# Minibinder mutations against a Faithunavirus KTSC domain-containing protein

The target is the KTSC domain-containing protein from Faithunavirus.

Target sequence (possibly a single domain): MNANLRAYIAHTAKAHGWAVLKTEQDPVDKARGITVVAYTRGDTRIYVSWRGPYDVVTAVWDYCGPTQRFAYGSALTKALAVQQWLVR

Starting binder sequence: MSLKEKAVEQYKEFIKLVREEAKENGKDVESKISALRSALENEKDSLKDLVDKLSDLTAPVEDEKKKQAFETAALIFLNYFIKAKEEEAQ

Structure prediction before any mutation:
Amino acid sequence: MNANLRAYIAHTAKAHGWAVLKTEQDPVDKARGITVVAYTRGDTRIYVSWRGPYDVVTAVWDYCGPTQRFAYGSALTKALAVQQWLVR
Amino acid sequence: MSLKEKAVEQYKEFIKLVREEAKENGKDVESKISALRSALENEKDSLKDLVDKLSDLTAPVEDEKKKQAFETAALIFLNYFIKAKEEEAQ
Repeated sequence: MNANLRAYIAHTAKAHGWAVLKTEQDPVDKARGITVVAYTRGDTRIYVSWRGPYDVVTAVWDYCGPTQRFAYGSALTKALAVQQWLVR
Repeated sequence: MSLKEKAVEQYKEFIKLVREEAKENGKDVESKISALRSALENEKDSLKDLVDKLSDLTAPVEDEKKKQAFETAALIFLNYFIKAKEEEAQ
């Protein structure tokens, strides 16, 4: 079975103790094929925005206490940023 | 299997995918692969430069499903490569 970026990142999150924060999806996002997944561990939240049908990463940001960071650039750059935040 | 050995295995799988796609589409990717290999062997090159060179190999893939698979392979490689470097640095 071929893994994709979203599945690979979800596996990393579970392996490193992150929980999925359950939030209602914005209906406008859903209609546009956008899914936002939030991972939480302690007081840190990592958000990843995926655009279908191929789960292309479109936005990545985190909250760590009072700070907020964004990852910019290519899909691979953004995916790598999430991966590194999750494995820290 | 060590983190370094895992990284090498994933690199080989990624390159195999890229070469197969290039052959199917009559493209020559060997100069890009050479540049990527040189970046991996040169400790002065940044992680950003490495990611850019990997993206140079995945971005031209027209089939979005296949491109996503190549990007996933590249990410798996990067994950092991970075961990192996961190382990070597203590």

All structures and binding changes here are predictions from a computational model, not measurements.

## Trial 1

On the binder, Leu54→Ala + Glu71→Lys + Leu78→Val is predicted to be very harmful relative to the starting design, the first incumbent. Both leucines originally rest against target Leu76, and binder Leu78 also reaches target Leu80, while binder Glu71 only grazes the surface. The variant cannot be placed reliably, so its contacts are unknown. Shrinking both leucines may uncover the hydrophobic patch, but the charge reversal could also contribute.

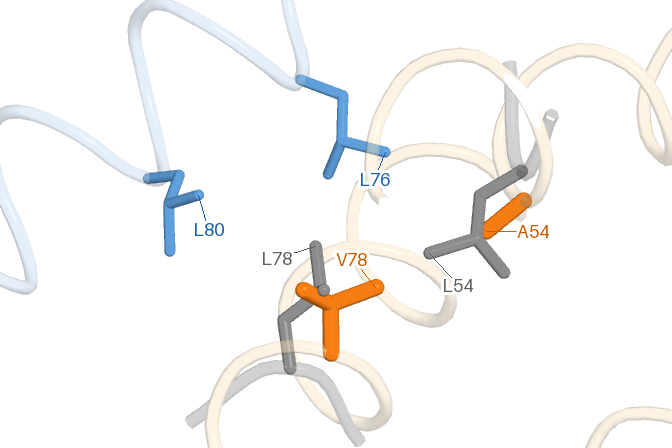
Binder Leu78→Val and Leu54→Ala are overlaid on the earlier pose, with old side chains gray, new ones orange, and target Leu76 and Leu80 blue. Only one of the repeated predictions is pictured each time, with dashes for its possible hydrogen bonds; some don't hold up in repeat predictions, and the text doesn't count them.

## Trial 2

Ile76→Met is predicted to impair binding. Binder Ile76 lies against target Tyr8, and with methionine the binding mode becomes uncertain. Both side chains are hydrophobic and similar in size, so the contacts offer no clear explanation.

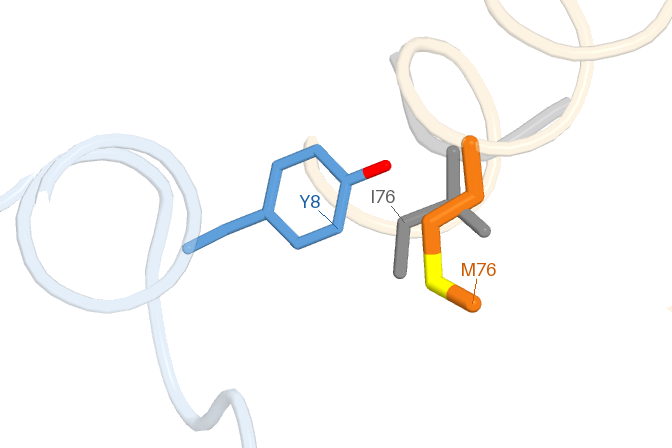
Binder Ile76→Met is shown beside target Tyr8.

## Trial 3

With Leu54→Glu + Glu64→Phe + Lys65→Leu, predicted affinity decreases sharply. In the incumbent, binder Leu54 touches target Leu76, and binder Glu64 and Lys65 lean on target Tyr54. No dependable complex emerges for the variant. A carboxylate beside a leucine is a plausible liability, since burying charge is costly, though the other mutations may share the blame.

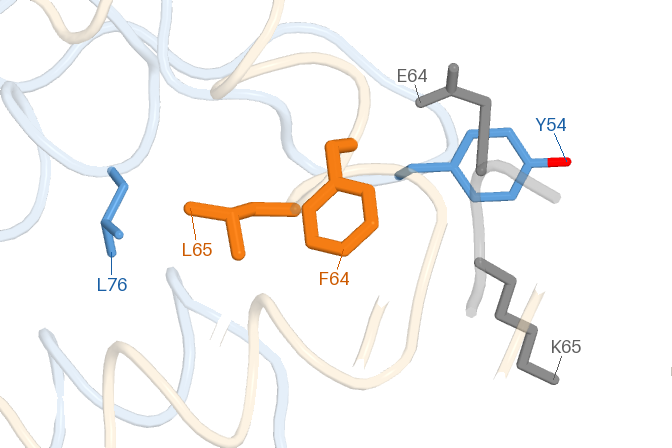
Binder Lys65→Leu and Glu64→Phe are overlaid on the earlier pose, with target Tyr54 and Leu76.

## Trial 4

Leu78→Phe is predicted to be harmful. Binder Leu78, on helix 4, spans target Leu76 and Leu80, whereas the phenylalanine variant has no well-defined placement. The position stays hydrophobic, which suggests a problem of shape: a broad, rigid ring may fit these leucines less well.

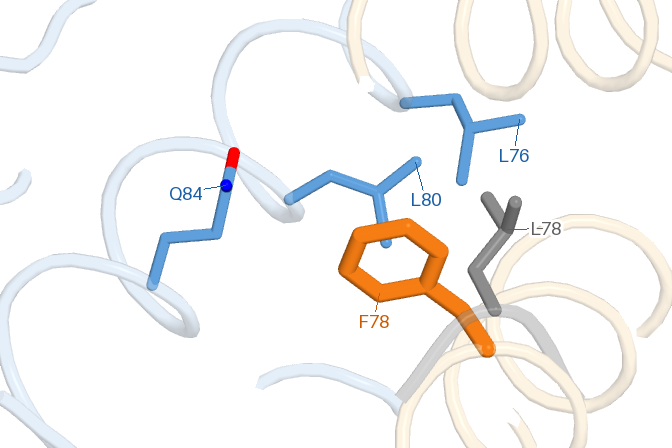
Binder Leu78→Phe appears with target Leu76, Leu80 and Gln84.

## Trial 5

Val51→Pro + Glu64→Gln + Leu75→Arg is predicted to impair binding severely. Binder Leu75 normally nestles among target Leu5, Tyr8, Ala79, Leu80 and Gln83. Binder Val51 meets target Leu76 and Thr77, and binder Glu64 meets target Tyr54. The new arrangement is unresolved, but chemistry offers two suspects: arginine brings charge into a largely nonpolar pocket, and proline can distort binder helix 3.

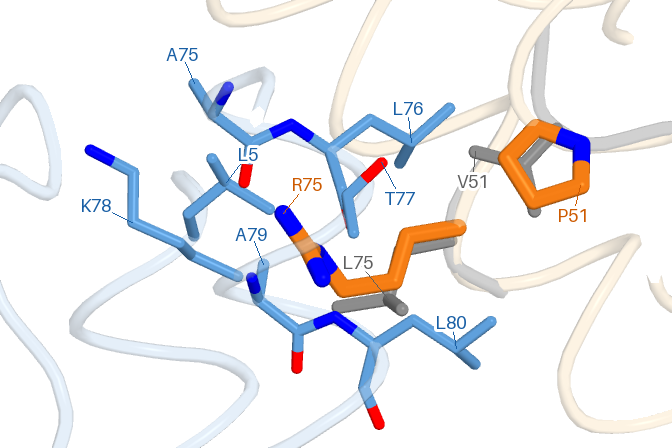
Binder Leu75→Arg and Val51→Pro are overlaid on the earlier pose near target Leu5, Leu76, Thr77 and Leu80.

## Trial 6

Predicted affinity decreases greatly with Leu75→Gln alone. The leucine's contacts with the pocket around target Leu5, Tyr8 and Leu80 give way to an uncertain binding mode. Glutamine is roughly as large, so polarity is the likely problem: its amide would have to shed water in mostly hydrophobic surroundings. The starting design is still the incumbent.

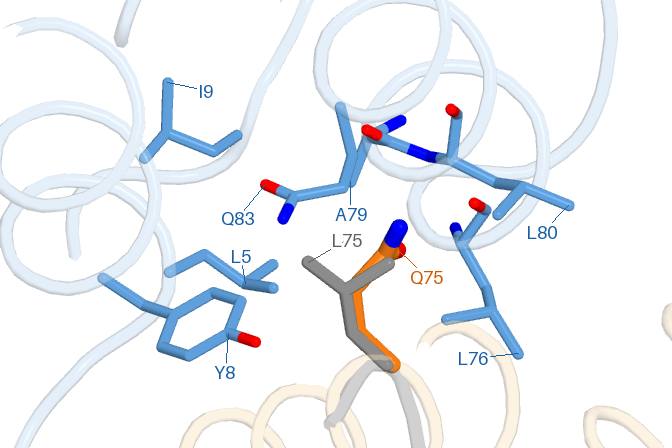
Binder Leu75→Gln is overlaid on the earlier pose among target Leu5, Tyr8, Ala79, Leu80 and Gln83.

## Trial 7

Leu54→Ala + Gln68→Asn + Ile76→Met is predicted to improve binding greatly, and all three mutations pass into the new incumbent.

Binder Gln68 hydrogen-bonds to the backbone of target Tyr54 and Asp55. The shorter Asn68 keeps those bonds and adds one to the backbone of target Leu5, although it no longer packs against target Asn4. Binder Ala54 only skims target Leu76, binder Met76 retains the contact with target Tyr8, and binder Glu64 gains one with target Val56.

Asparagine is an appealing explanation, because its less flexible amide ties together two separate stretches of the target. It is not tested alone, however, so the credit belongs to the combination. Context evidently matters, since Ile76→Met by itself is predicted to be harmful in trial 2.

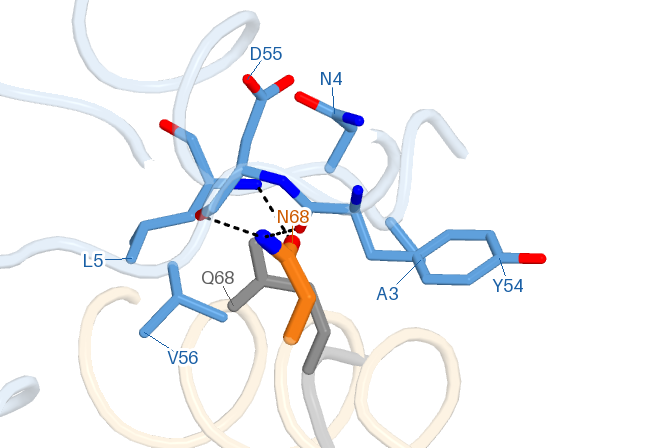
Binder Gln68→Asn is shown with target Asn4, Leu5, Tyr54, Asp55 and Val56.

## Trial 8

Against the new incumbent, Ser55→Thr + Met76→Trp + Asn79→Arg is predicted to be very harmful. Binder Ser55 hydrogen-bonds to target Ser74. Binder Met76 touches target Tyr8, while binder Asn79 hydrogen-bonds to that tyrosine and contacts target Gln83. The variant lacks a trustworthy pose. Two larger side chains may crowd the tyrosine, and threonine's extra methyl could disturb the serine's bond.

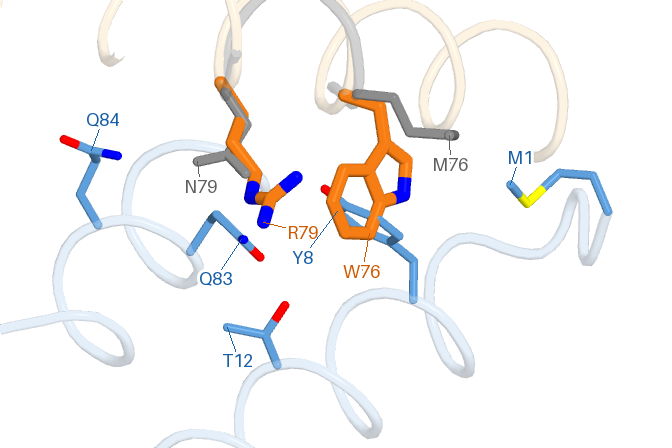
Binder Asn79→Arg and Met76→Trp are overlaid on the earlier pose near target Met1, Tyr8 and Gln83.

## Trial 9

Leu40→Met + Asn68→Lys + Asn79→Ser brings a large decrease in predicted affinity. Binder Leu40 has no lasting target contact, but both asparagines make interface hydrogen bonds. With no reliable new complex to inspect, a reasonable inference is that lysine cannot replace an amide that both donates and accepts bonds. Serine may also fall short of target Tyr8.

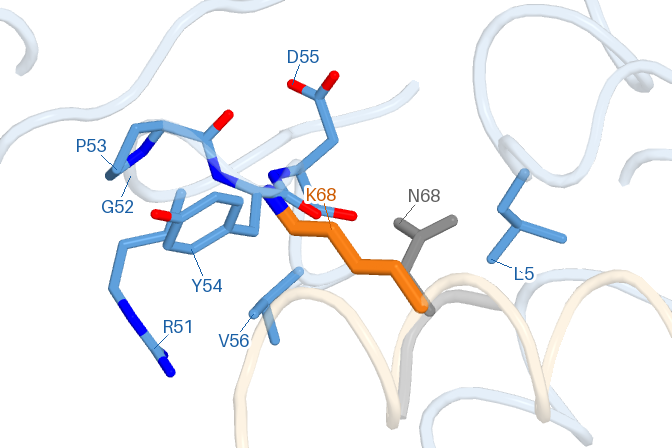
Binder Asn68→Lys is overlaid on the earlier pose beside target Leu5, Arg51, Tyr54 and Asp55.

## Trial 10

Lys65→Met + Thr72→Trp + Ile82→Leu is predicted to impair binding heavily. Binder Thr72 fits against target Ala3, Asn4, Leu5 and Tyr8, hydrogen-bonding to the Leu5 backbone. Binder Lys65 touches target Tyr54, and binder Ile82 touches target Leu80 and Gln84. The variant's position is unclear. Tryptophan looks most disruptive, as it removes the hydroxyl and adds bulk at a close contact, but its effect is not isolated.

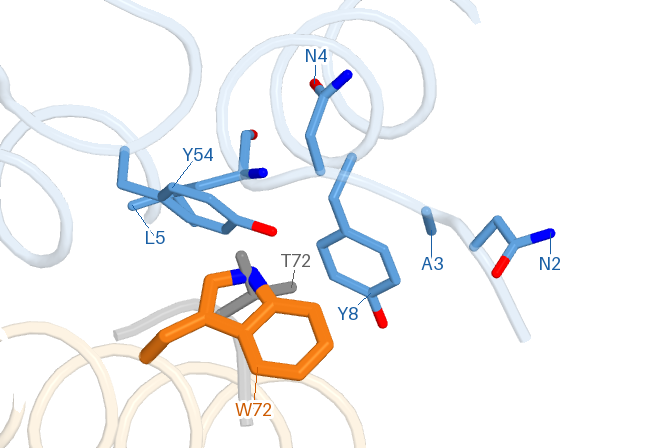
Binder Thr72→Trp appears with target Ala3, Asn4, Leu5 and Tyr8.

## Trial 11

Ile33→Val is predicted to be harmless, leaving binding about the same. Neither side chain at this position on binder helix 2 consistently reaches the target, and losing one carbon appears tolerable. The mutation is not carried forward.

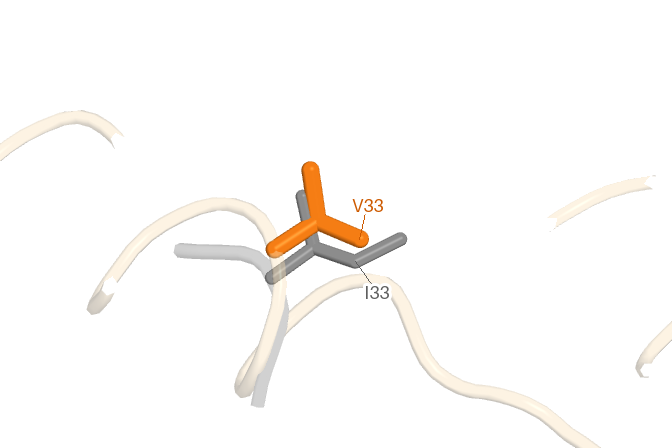
Binder Ile33→Val is shown with no target residue close enough to draw.

## Trial 12

For Ile33→Val + Leu47→Glu + Asn68→Glu, predicted affinity decreases steeply. The valine is neutral alone, which points toward the glutamates, although the model settles on no convincing complex. One replaces binder Leu47's nonpolar contact with target Leu80. The other replaces binder Asn68's amide with a carboxylate, which cannot donate hydrogen bonds to the target backbone.

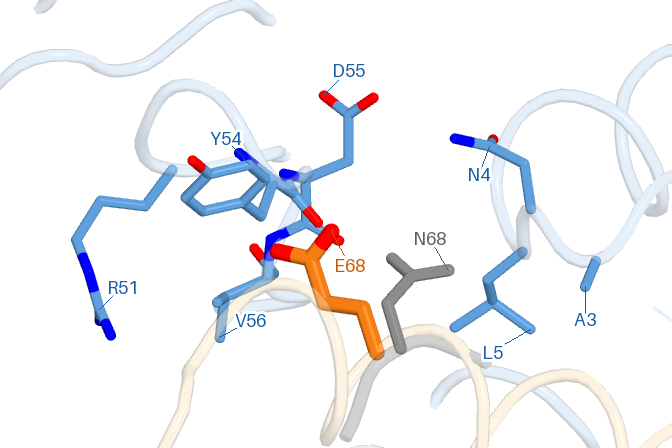
Binder Asn68→Glu is overlaid on the earlier pose near target Leu5, Arg51, Tyr54 and Asp55.

## Trial 13

Lys65→Pro is predicted to be highly harmful. Binder Lys65 lies against target Tyr54, and the proline variant cannot be positioned with confidence. Besides removing the long side chain, proline restricts the backbone and may distort the early part of helix 4, close to binder Asn68.

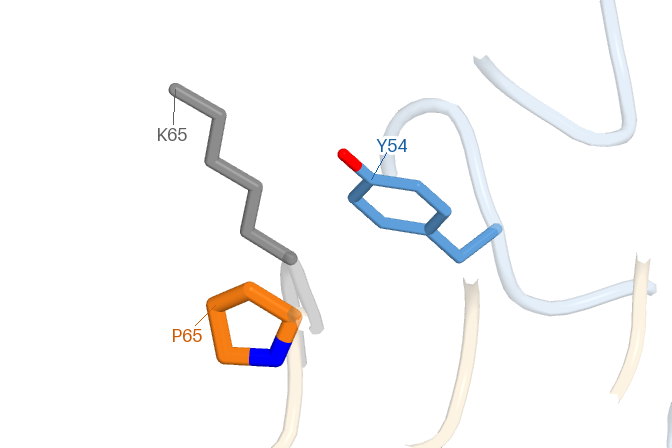
Binder Lys65→Pro is shown beside target Tyr54.

## Trial 14

Phe70→Ile is predicted to be helpful, and this variant becomes the incumbent. Neither residue makes sustained contact with the target. Elsewhere, binder Leu75 gains a contact with target Ile9, while binder Leu47 loses target Leu80 and binder Val51 loses target Leu76. Repacking within the binder may adjust how its helices sit, but the contacts do not establish the cause.

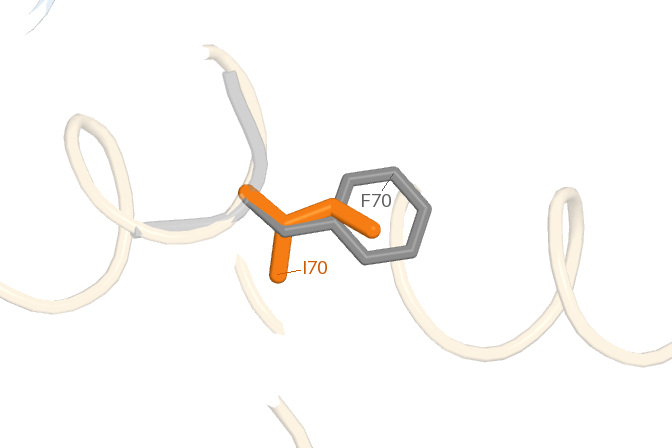
Binder Phe70→Ile is shown with no target residue within drawing range.

## Trial 15

Ala54→Leu + Ala74→Ser + Ile82→Thr is predicted to impair binding greatly. The restored binder Leu54 only brushes target Leu76, as alanine does, and binder Ser74 keeps its predecessor's contact with that same leucine. Binder Thr82, however, loses the isoleucine's hold on target Leu80.

The other end of helix 4 loosens too: binder Glu64 leaves target Val56, binder Lys65 leaves target Tyr54, and binder Asn68 loses its bond to that tyrosine's backbone. Introducing hydroxyls opposite the target's leucines may unsettle the whole helix, though the three effects cannot be separated.

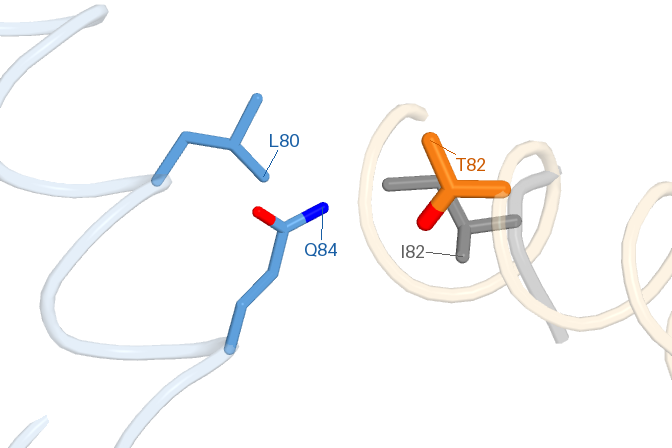
Binder Ile82→Thr appears with target Leu80 and Gln84.

## Trial 16

Predicted affinity is essentially unchanged by Phe81→Leu. Although this binder position is on the main binding helix, neither side chain steadily engages the target, which may explain the tolerance. The incumbent keeps its phenylalanine.

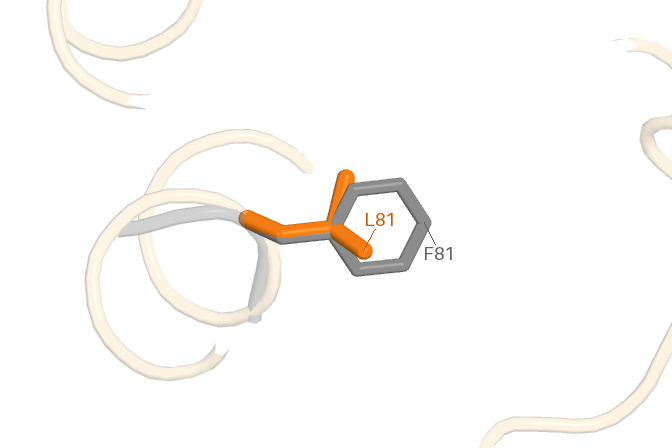
Binder Phe81→Leu is shown without target residues, none being near enough.

## Trial 17

Leu75→Ala is predicted to be severely harmful. Binder Leu75 now contacts target Leu5, Tyr8, Ile9, Ala79, Leu80 and Gln83, and with alanine no credible pose remains. A methyl group probably leaves this pocket underfilled. Together with the glutamine and arginine variants, this suggests that the position needs both bulk and nonpolar character.

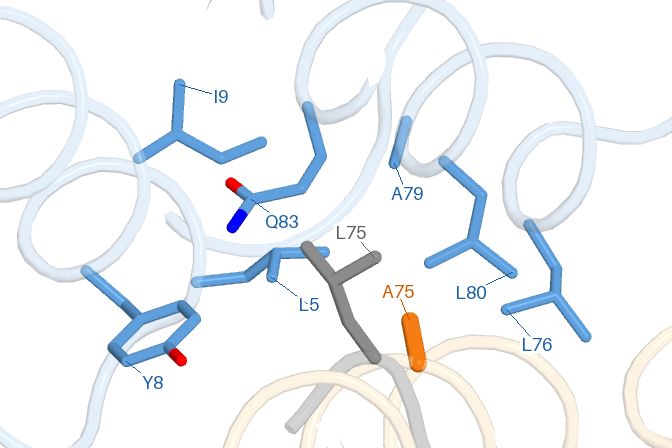
Binder Leu75→Ala is shown among target Leu5, Tyr8, Ile9, Ala79, Leu80 and Gln83.

## Trial 18

Val51→Glu + Glu64→His + Met76→Phe decreases predicted affinity by a wide margin. In the incumbent, binder Val51 contacts target Thr77 and Leu80, and binder Met76 contacts target Met1 and Tyr8. Binder Glu64 forms a salt bridge with target Arg51 while resting on target Tyr54 and Val56. The variant's geometry is uncertain. Charge at a nonpolar contact, a lost salt bridge and a rigid ring beside target Tyr8 could each contribute.

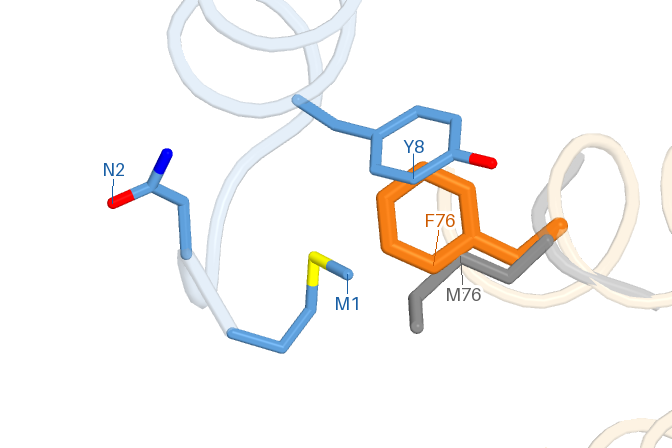
Binder Met76→Phe is overlaid on the earlier pose with target Met1, Asn2 and Tyr8.

## Trial 19

Lys65→Leu + Thr72→Lys + Ile82→Gln is predicted to impair binding drastically, so the incumbent stands. The original residues contact target Tyr54, the target's Ala3 to Leu5 segment and target Leu80, respectively, and the variant yields no reliable arrangement. Lysine is probably too long to reproduce the threonine's backbone hydrogen bond, and glutamine is a poor partner for a leucine, but no mutation here is tested alone.

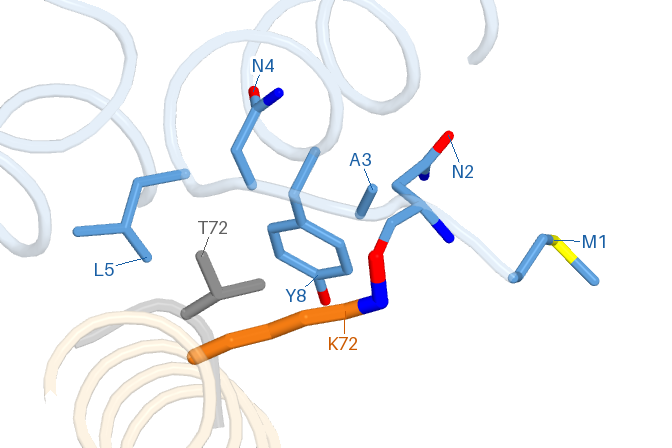
Binder Thr72→Lys appears with target Ala3, Asn4, Leu5 and Tyr8.

## The final design

The best design overall comes from trial 14 and carries Leu54→Ala + Gln68→Asn + Phe70→Ile + Ile76→Met. It is predicted to bind far better than the starting design, and its interface is modelled with confidence.

Final binder sequence: MSLKEKAVEQYKEFIKLVREEAKENGKDVESKISALRSALENEKDSLKDLVDKASDLTAPVEDEKKKNAIETAALMFLNYFIKAKEEEAQ

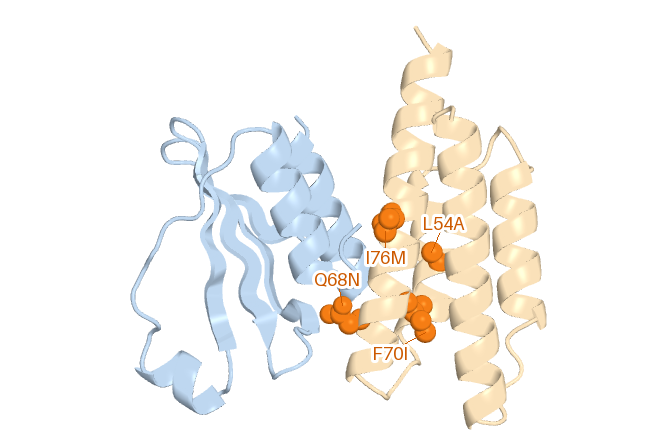
The whole final complex shows the target in pale blue and the binder in pale orange, with side chains that differ from the start as orange spheres.

## What this target wants from a binder

The predictions favor a helix with a hydrophobic anchor and compact polar residues around it. The anchor is binder Leu75, which fills the pocket between the target's Leu5 to Ile9 and Ala79 to Gln83 helical stretches. It has the most direct support, because both a smaller and a more polar replacement are predicted to be very harmful on their own.

Beside it, target Leu76 and Leu80 appear to suit aliphatic partners: binder Val51, Ala74, Leu78 and Ile82, with leucine favored over phenylalanine at position 78.

For polar contacts, the favored design uses binder Asn68 and Thr72 to bond to the target backbone, binder Asn79 to reach target Tyr8, and binder Ser55 to reach target Ser74. At the edge, binder Glu64 pairs with target Arg51 and joins binder Lys65 against target Tyr54. Support for these comes mostly from contacts and combined mutations. Likewise, binder Ala54, Asn68 and Met76 are favored as a set, while binder Ile70 shows that a residue without direct contact can improve predicted binding.

The predictions argue against proline at binder position 65 and against shrinking the anchor or making it polar. Less directly, they also disfavor charged or polar groups facing the target's leucines, and long or bulky replacements for the short hydrogen-bonding side chains at binder positions 68, 72 and 79.